Varying an antibody Fv against a DUF2795 domain

A threonine near the start of a helix, its hydroxyl and backbone both open to hydrogen bonding, stood out among the lysines of this binding site. The target was a DUF2795 domain-containing protein from the Terrabacteria group.

Target sequence: MAKVNPIDVQKHLKGLDYPATKEDVIKHAEKNGADEELKALLQDLPDEEYAKPTDVNKAIGQVE

Starting Fv: VH: EVQLVQSGAEVKKPGESLNISCKASGYSSTDSFFAWVRQLPGKGLEWMGIIYLANSDTRYSPSFQGQVTISADKSISTAYLQWRSLKASDSAVYYCARKAAYLLSFDLWGRGTLVTVSS VL: QSVLTQPPSVSGAPGQRVTISCAGSSSNIDDGYDMYWYQQLPGTAPKLLIYGNDDRPSGVPDRFSGSKSGTSASLAITGLQAEDEADYYCQSFLFDDDFQTVFGTGTKVTVL

In silico complex, binder last:
Amino acid sequence: MAKVNPIDVQKHLKGLDYPATKEDVIKHAEKNGADEELKALLQDLPDEEYAKPTDVNKAIGQVE
Amino acid sequence: EVQLVQSGAEVKKPGESLNISCKASGYSSTDSFFAWVRQLPGKGLEWMGIIYLANSDTRYSPSFQGQVTISADKSISTAYLQWRSLKASDSAVYYCARKAAYLLSFDLWGRGTLVTVSS
Amino acid sequence: QSVLTQPPSVSGAPGQRVTISCAGSSSNIDDGYDMYWYQQLPGTAPKLLIYGNDDRPSGVPDRFSGSKSGTSASLAITGLQAEDEADYYCQSFLFDDDFQTVFGTGTKVTVL
């Protein structure tokens, strides 16, 4: 699988209110047009609350 | 050792072309973003643009769109900044910086390339 | 052109605390990404100091701390030392402009 571009991840999270749950992150990315590859990656995130955008990207780096 | 090695200082005249380089060494650069940052004498940092080495996706600051070309040669882990026609106002230090893939921080910087453009 | 505004200079005596503010328009701070901070010692390249508003990379002393609240971000330096005399820049990204990078105007810290 091709690696997901972290900039594209954040573009799909534009307007998300933090703190955000994993479900909030996935729903918001879907609303902003995330493709199936990005949605599958986000499903692998730890099921926790994310305090800020950098924490989401840090978590993506840990699961990818 | 992990580092960005920039090409040496340049002394040029207005109207001349220039290509300066930034080579990554000591790490896998395939997933790296390389940014170019200008610093005019006595002034702050100005982001010029960025390239994603994996696919050569390139983005420019609006202030620099059409003024410079950013490119890369993935096979030698090198990014480039190019001018077709230098102006005296291009005299500055030009830094390359790596943007960390996930944290998006500029966590590694070259030492800078001094470009002097004078008649 | 969007800009992050910093005071041009701050000063303090050795051992004191100084703070550096970083402010943008509502869209820079409210809609923006997290805040980053860089130190530029005289004659050298910038160095990452803080990422993610308040996180320190390995090797950065804990006397450097960052924060972000509402429309403002701040870098604090406690126990000010002579080697802290440098220029400091905040930096973020603009969602509305293709995740474009923006640097602050820069602050010179002088140690008295």

All structures and outcomes here were computed, and none was checked by experiment. Antibody residues are labelled VH or VL and numbered sequentially along each chain; the others belong to the target.

At the start, VL Asp34 hydrogen-bonded to that threonine, Thr54. Antibody aspartates formed salt bridges with target Lys3, Lys11, Lys14 and Lys52, while VH Phe33 and VL Phe99 packed against target Ile7 and its neighbours. Each mutant was compared with the reference, the best design up to that point.

The first mutant combined VH Tyr102→Arg, VL Asp34→Phe and VL Phe95→Tyr, and was predicted to be severely damaging. No reliable complex emerged. VH Tyr102 had packed against target Pro6, Ile60 and Gly61. Arginine brought positive charge to a lysine-rich site, and phenylalanine could not reproduce the side-chain hydrogen bonds to Thr54, so either may have contributed.

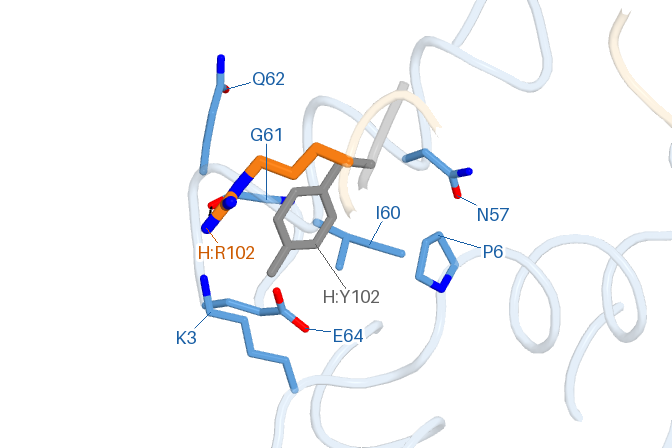
VH Tyr102→Arg near target Pro6, Ile60 and Gly61, with the old side chain gray, the new one orange and target residues blue. In every panel, a dashed line is a polar contact in that particular model; the description keeps to bonds found in a majority of the models.

VH Leu103→Val, VL Gly52→Ser and VL Asp96→Glu together were also predicted to be highly damaging, leaving the placement uncertain. In the reference, these residues met target Lys58, Lys52 and Lys14, respectively. Valine has less reach than leucine, and serine restricts a backbone that had hydrogen-bonded to Lys52, so even modest changes might have disturbed the fit.

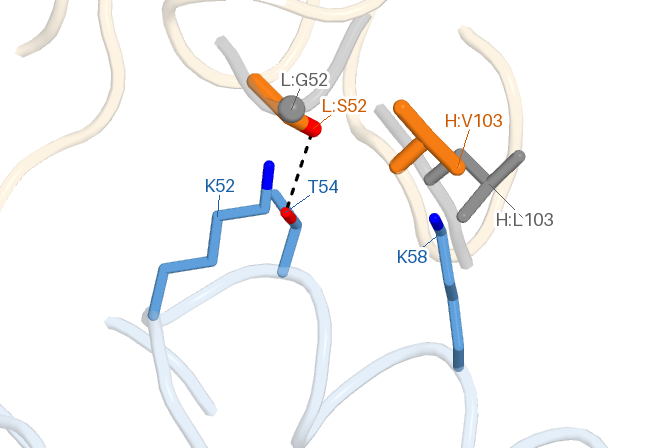
VL Gly52→Ser and VH Leu103→Val with target Lys52, Thr54 and Lys58.

For VH Asp31→Gly, VL Asp55→Gln and VL Asp98→Glu, the predicted effect was strongly damaging. The aspartates had paired with target Lys3, Lys52 and Lys11, respectively. No dependable arrangement was found for the mutant, but removing two negative charges that faced lysines was a plausible cause.

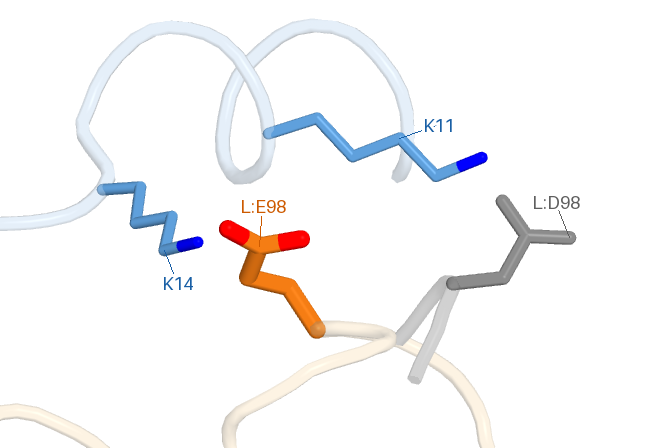
VL Asp98→Glu near target Lys11 and Lys14, with the mutant laid onto the reference pose.

A mutant carrying VL Tyr51→Met, VL Phe95→Ala and VL Asp96→Asn was predicted to be very damaging and could not be placed with confidence. The framework tyrosine had only grazed target Thr54 and Lys58. The other mutations removed a ring that lay against Lys14 and a carboxylate that paired with it, possibly undoing both ways of holding that lysine.

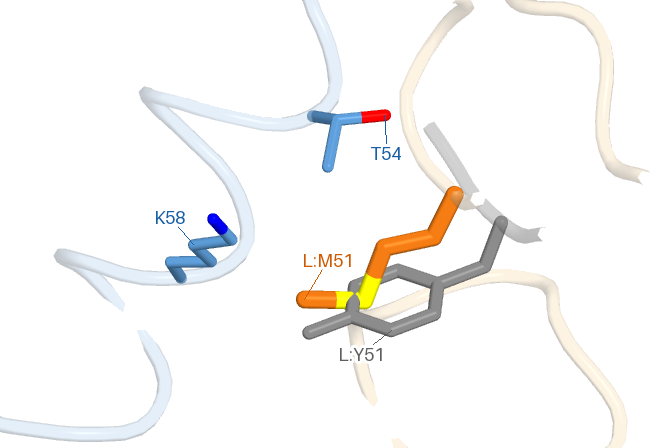
VL Tyr51→Met with target Thr54 and Lys58.

Combining VH Tyr102→Glu, VH Phe106→Tyr and VL Tyr33→Thr was predicted to be severely damaging. This removed the rings that lay against target Pro6 on one side and Gln10 and Pro53 on the other. VH Phe106 had no steady target contact, though it may have supported its loop. With no trustworthy complex, these effects could not be separated.

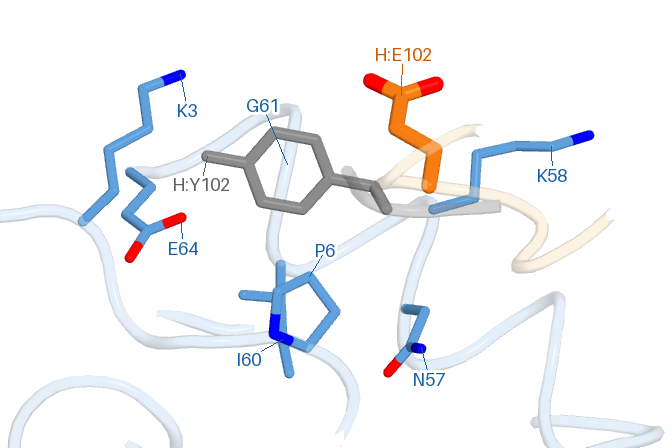
VH Tyr102→Glu with target Pro6, Asn57, Lys58 and Gly61.

VL Tyr33→Thr, VL Asp34→Glu and VL Phe93→Trp together were predicted to be advantageous, and this mutant became the reference. The longer glutamate kept the hydrogen bonds to the side chain and backbone of target Thr54 and now packed against it too. The threonine gave up the tyrosine's contacts with Gln10 and Pro53, and the tryptophan made no lasting contact. Elsewhere, VH Asp31 left Lys3 for the backbone of Met1 and Ala2. The glutamate's extra reach may have helped, but it was not tested alone.

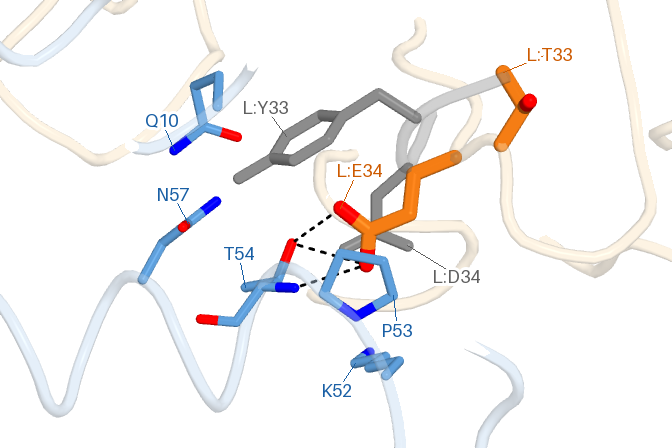
VL Asp34→Glu and VL Tyr33→Thr with target Gln10, Pro53 and Thr54.

On this new background, VH Asp31→Trp, VH Leu103→Tyr and VL Glu34→Leu were predicted to be highly damaging. The model found no convincing placement. Hydrophobic side chains had replaced the carboxylates that hydrogen-bonded to the target's amino-terminal backbone and Thr54, and a bulkier ring had replaced the leucine beside Asn57 and Lys58. Lost hydrogen bonds or crowding could have been responsible.

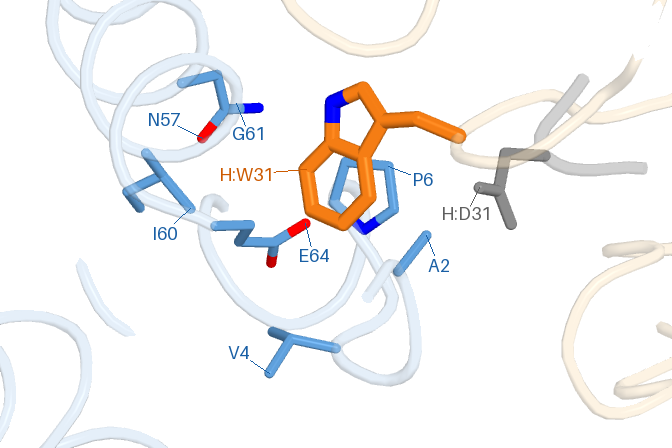
VH Asp31→Trp with target Ala2, Val4 and Pro6.

The prediction for VH Leu103→Val, VL Glu34→Ala and VL Asp96→His was strongly damaging, again without a reliable complex. VL Asp96 had by now only brushed target Lys14. The likelier costs were the shorter side chain beside Lys58 and an alanine that lacked both the reach and the polar tip to engage Thr54.

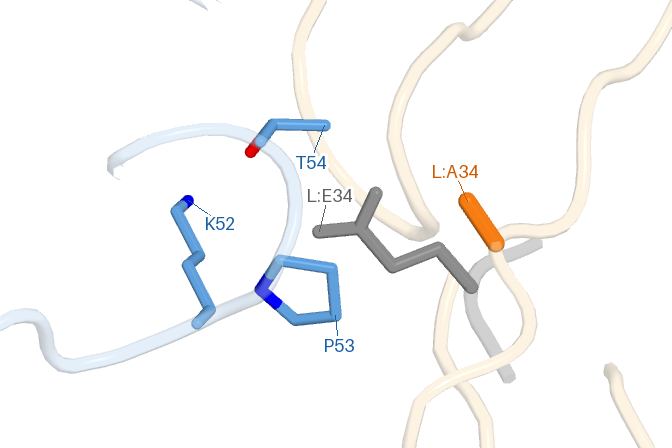
VL Glu34→Ala with target Lys52, Pro53 and Thr54.

Next came VH Tyr102→His, VL Tyr36→Leu and VL Leu94→Ile, predicted to be very damaging. The tyrosine in VH had spread across target Ala2, Pro6, Val9, Ile60 and Gly61 and hydrogen-bonded to Asn57 and Glu64. Histidine packed only against Asn57 and Lys58, and the antibody shifted. VL Leu36 lost a faint contact with Thr54, while VL Ile94 stayed off the target.

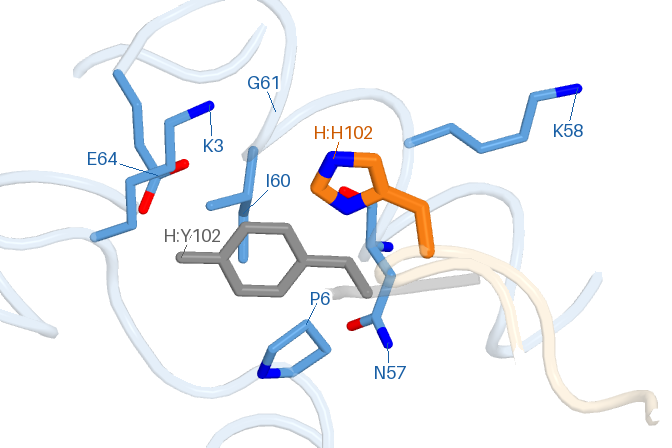
VH Tyr102→His with target Pro6, Asn57, Lys58 and Glu64.

VH Tyr52→Trp, VL Glu34→Trp and VL Asp96→Gln were predicted to be severely damaging as a set. VL Trp34 covered target Gln10, Pro53, Thr54 and Asn57 but made none of the glutamate's hydrogen bonds. VH Trp52 lost contact with Pro6, VL Gln96 still just grazed Lys14, and the pose moved. This suggested that broader packing was a poor substitute for polar pairing at Thr54.

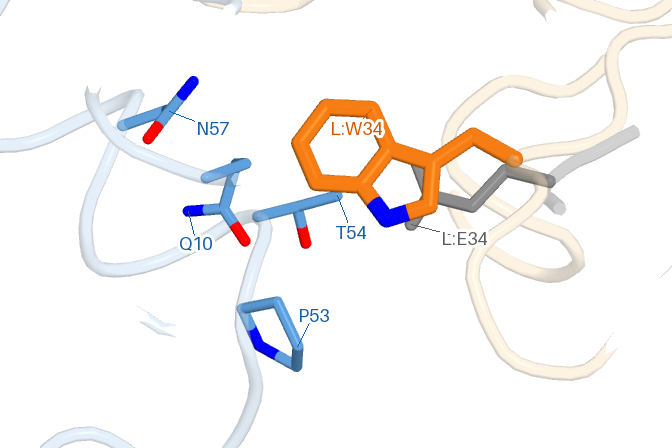
VL Glu34→Trp with target Gln10, Pro53, Thr54 and Asn57, the reference antibody laid onto the mutant's pose.

The combination of VH Tyr102→Glu, VL Asp31→Pro and VL Asp98→Asn was predicted to be advantageous and was carried forward as the reference. The glutamate gave up the tyrosine's broad contacts and packed against target Lys58. As the antibody shifted, VH Asp31 regained its salt bridge to Lys3, and VH Phe33 and VH Tyr52 settled against Asn5. Neither mutated VL position had steady target contact before or after.

An acid may have suited the positive surroundings, although no salt bridge to Lys58 appeared. The same glutamate had featured in an earlier damaging mutant, so its value probably depended on the accompanying residues.

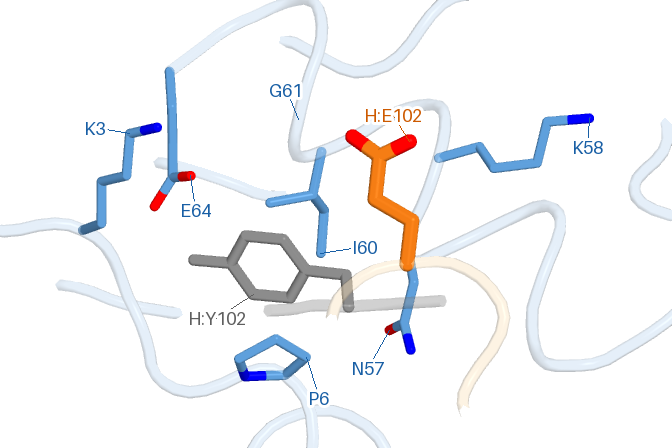
VH Tyr102→Glu with target Pro6, Asn57, Lys58 and Glu64.

Against this reference, VH Asp31→Arg, VH Lys99→Leu and VL Asp96→Ser were predicted to be highly damaging. The arginine traded the salt bridge to target Lys3 for one to Glu64, yet still lay against the like-charged Lys3. The other two positions kept only marginal contacts. Elsewhere, VL Trp93 left Pro53 and VL Asp97 lost its backbone hydrogen bond to Lys11, losses the new salt bridge apparently did not offset.

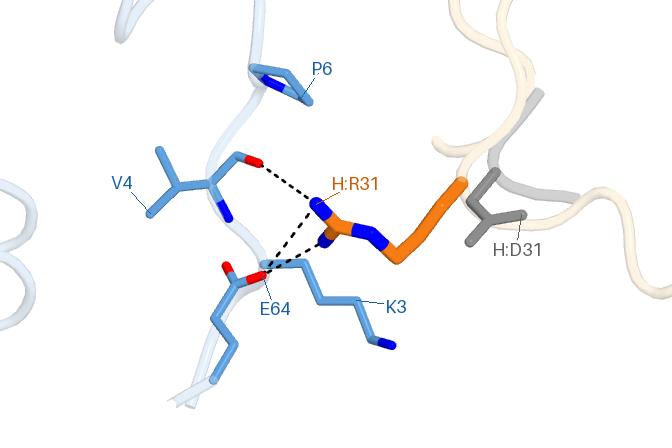
VH Asp31→Arg with target Lys3 and Glu64.

With VH Ala101→Pro, VL Asp96→Ser and VL Phe99→Pro, the prediction was strongly damaging. VL Phe99 had spanned target Ile7, Gln10 and Lys11, whereas the smaller proline missed Gln10. VH Pro101 only skimmed Pro6, and VH Tyr52 left Asn5. Proline also constrains the backbone, so both CDR3 loops may have been affected.

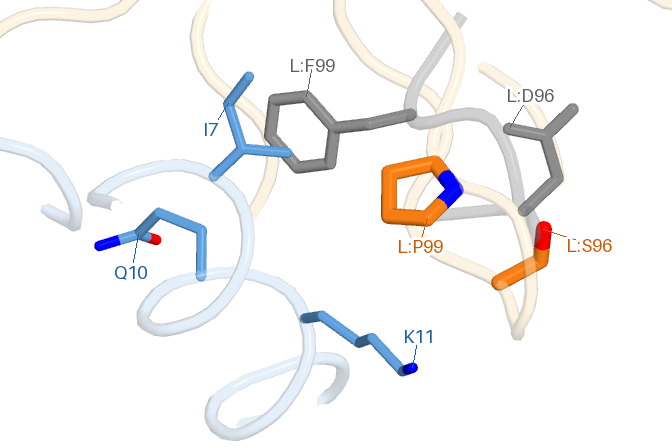
VL Phe99→Pro and VL Asp96→Ser with target Ile7, Gln10 and Lys11.

Another mutant joined VH Ala101→Pro and VL Phe99→Pro with VH Ser105→Ala, and was predicted to be very damaging. VH Ala105 made no steady contact, VL Pro99 again missed target Gln10, and VH Leu103 came away from Lys58. Since VL Asp96 was intact here, suspicion fell on the shared prolines.

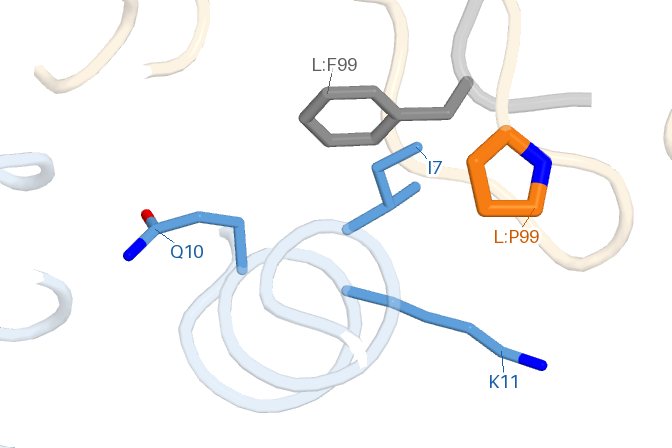
VL Phe99→Pro with target Ile7, Gln10 and Lys11.

VH Asp31→Arg, VL Ile29→Leu and VL Phe99→Pro were jointly predicted to be severely damaging. The arginine lost the salt bridge to target Lys3 and only brushed Met1, while VL Leu29 stayed off the target. The proline again covered less than the phenylalanine had, and VL Phe95 left Lys14. Charge pairing and aromatic packing both appeared to suffer.

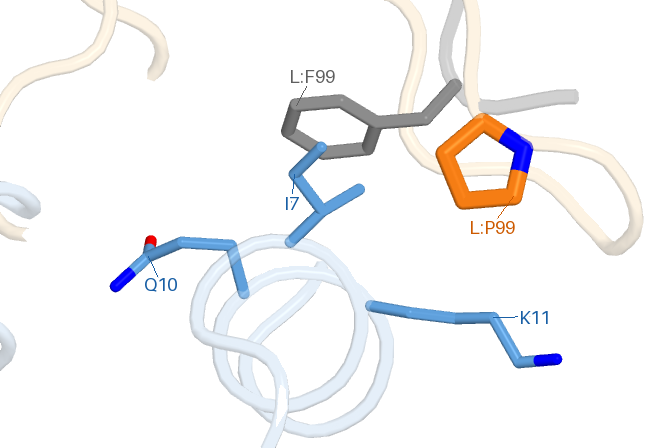
VL Phe99→Pro beside target Ile7, Gln10 and Lys11.

A mutant with VL Ile29→Leu, VL Met35→Val and VL Gln100→Tyr was predicted to be highly damaging. None of these positions held steady target contact before or after, so direct contacts did not explain the result. VH Glu102 left target Lys58 for Gly61 and VH Tyr52 left Asn5, hinting at an indirect effect on loop shape or chain pairing.

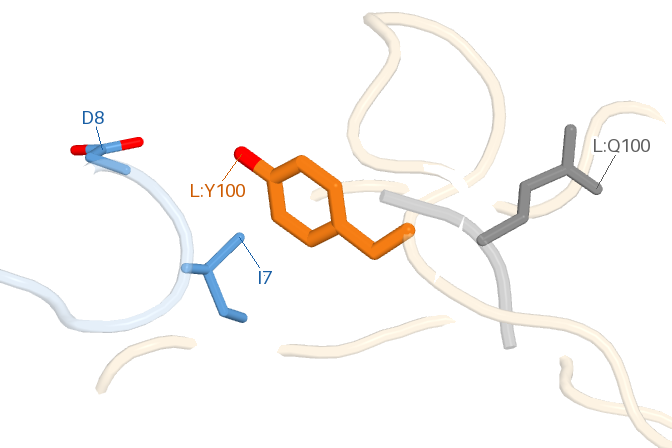
VL Gln100→Tyr with target Ile7 and Asp8.

For VH Ala101→Pro, VL Ile29→Leu and VL Leu94→Asp, the predicted outcome was strongly damaging. The aspartate formed a new salt bridge with target Lys14, but the antibody shifted. VH Asp31 lost Lys3, VH Phe33 lost Pro6 and VH Tyr52 lost Asn5. One added charge pair seemed unable to repay that disruption.

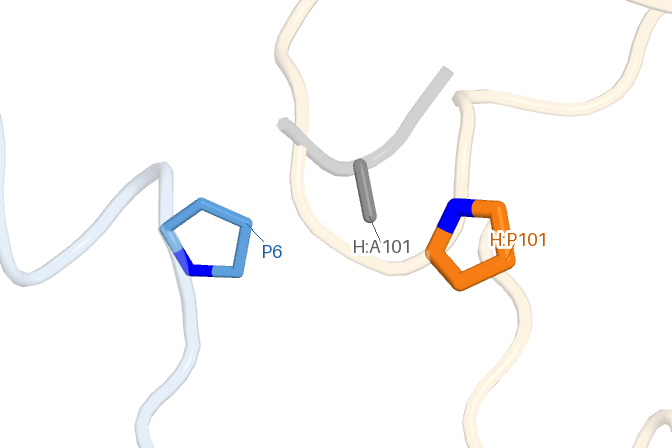
VH Ala101→Pro with target Pro6.

VH Ser28→Thr, VH Ala101→Pro and VL Phe99→Pro were predicted to be very damaging. The threonine made no lasting contact, and VH Pro101 lost the alanine's light contacts with target Pro6 and Asn57. VL Pro99 missed Gln10, and VL Trp93 moved from Pro53 to Ile7. The paired prolines were again the likeliest cause.

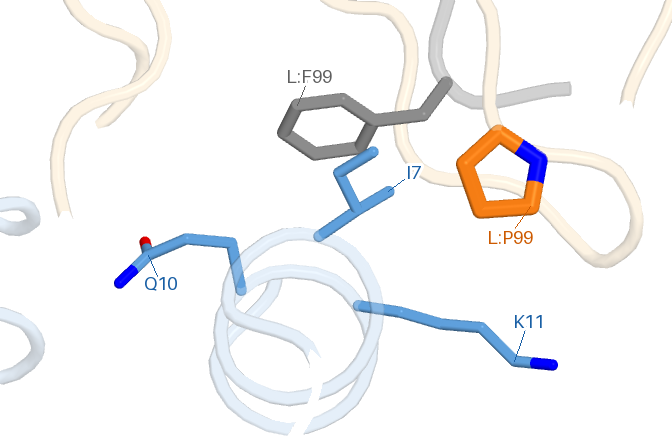
VL Phe99→Pro against target Ile7, Gln10 and Lys11.

The best design overall therefore carried VH Tyr102→Glu together with VL Asp31→Pro, Tyr33→Thr, Asp34→Glu, Phe93→Trp and Asp98→Asn. It was predicted to be far better than the starting Fv, with moderate confidence in the modelled interface.

Final Fv: VH: EVQLVQSGAEVKKPGESLNISCKASGYSSTDSFFAWVRQLPGKGLEWMGIIYLANSDTRYSPSFQGQVTISADKSISTAYLQWRSLKASDSAVYYCARKAAELLSFDLWGRGTLVTVSS VL: QSVLTQPPSVSGAPGQRVTISCAGSSSNIDPGTEMYWYQQLPGTAPKLLIYGNDDRPSGVPDRFSGSKSGTSASLAITGLQAEDEADYYCQSWLFDDNFQTVFGTGTKVTVL

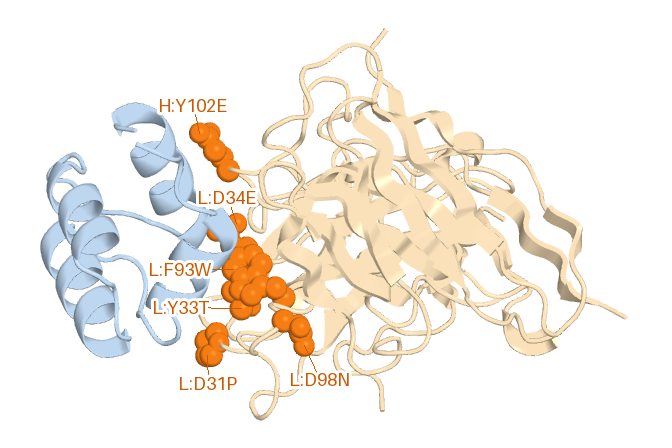
The final complex, with the target pale blue, the antibody pale orange and side chains that differ from the start as orange spheres.

Because mutations always came in groups, the predictions supported patterns more firmly than single substitutions. They favored a carboxylate at VL 34 hydrogen-bonding to target Thr54, with glutamate in the best design, and aspartates at VH 31 and VL 55 facing Lys3 and Lys52. The favored packing came from aromatic rings: VH Phe33 on Asn5, Pro6 and Ile7, VH Tyr52 on Asn5, VL Phe99 on Ile7, Gln10 and Lys11, VL Phe95 reaching Lys14, and VL Trp93 on Pro53. VH Leu103 lay against Lys58, joined by VH Glu102 in the right background.

The predictions argued against hydrophobic replacements at VL 34, losing the acid at VH 31, resizing VH Leu103, and prolines at VH 101 and VL 99. They also advised care with residues off the interface, such as VL Ile29. Overall, they favored acids facing the target's lysines and Thr54, with aromatic side chains covering the helix from Pro6 to Lys11.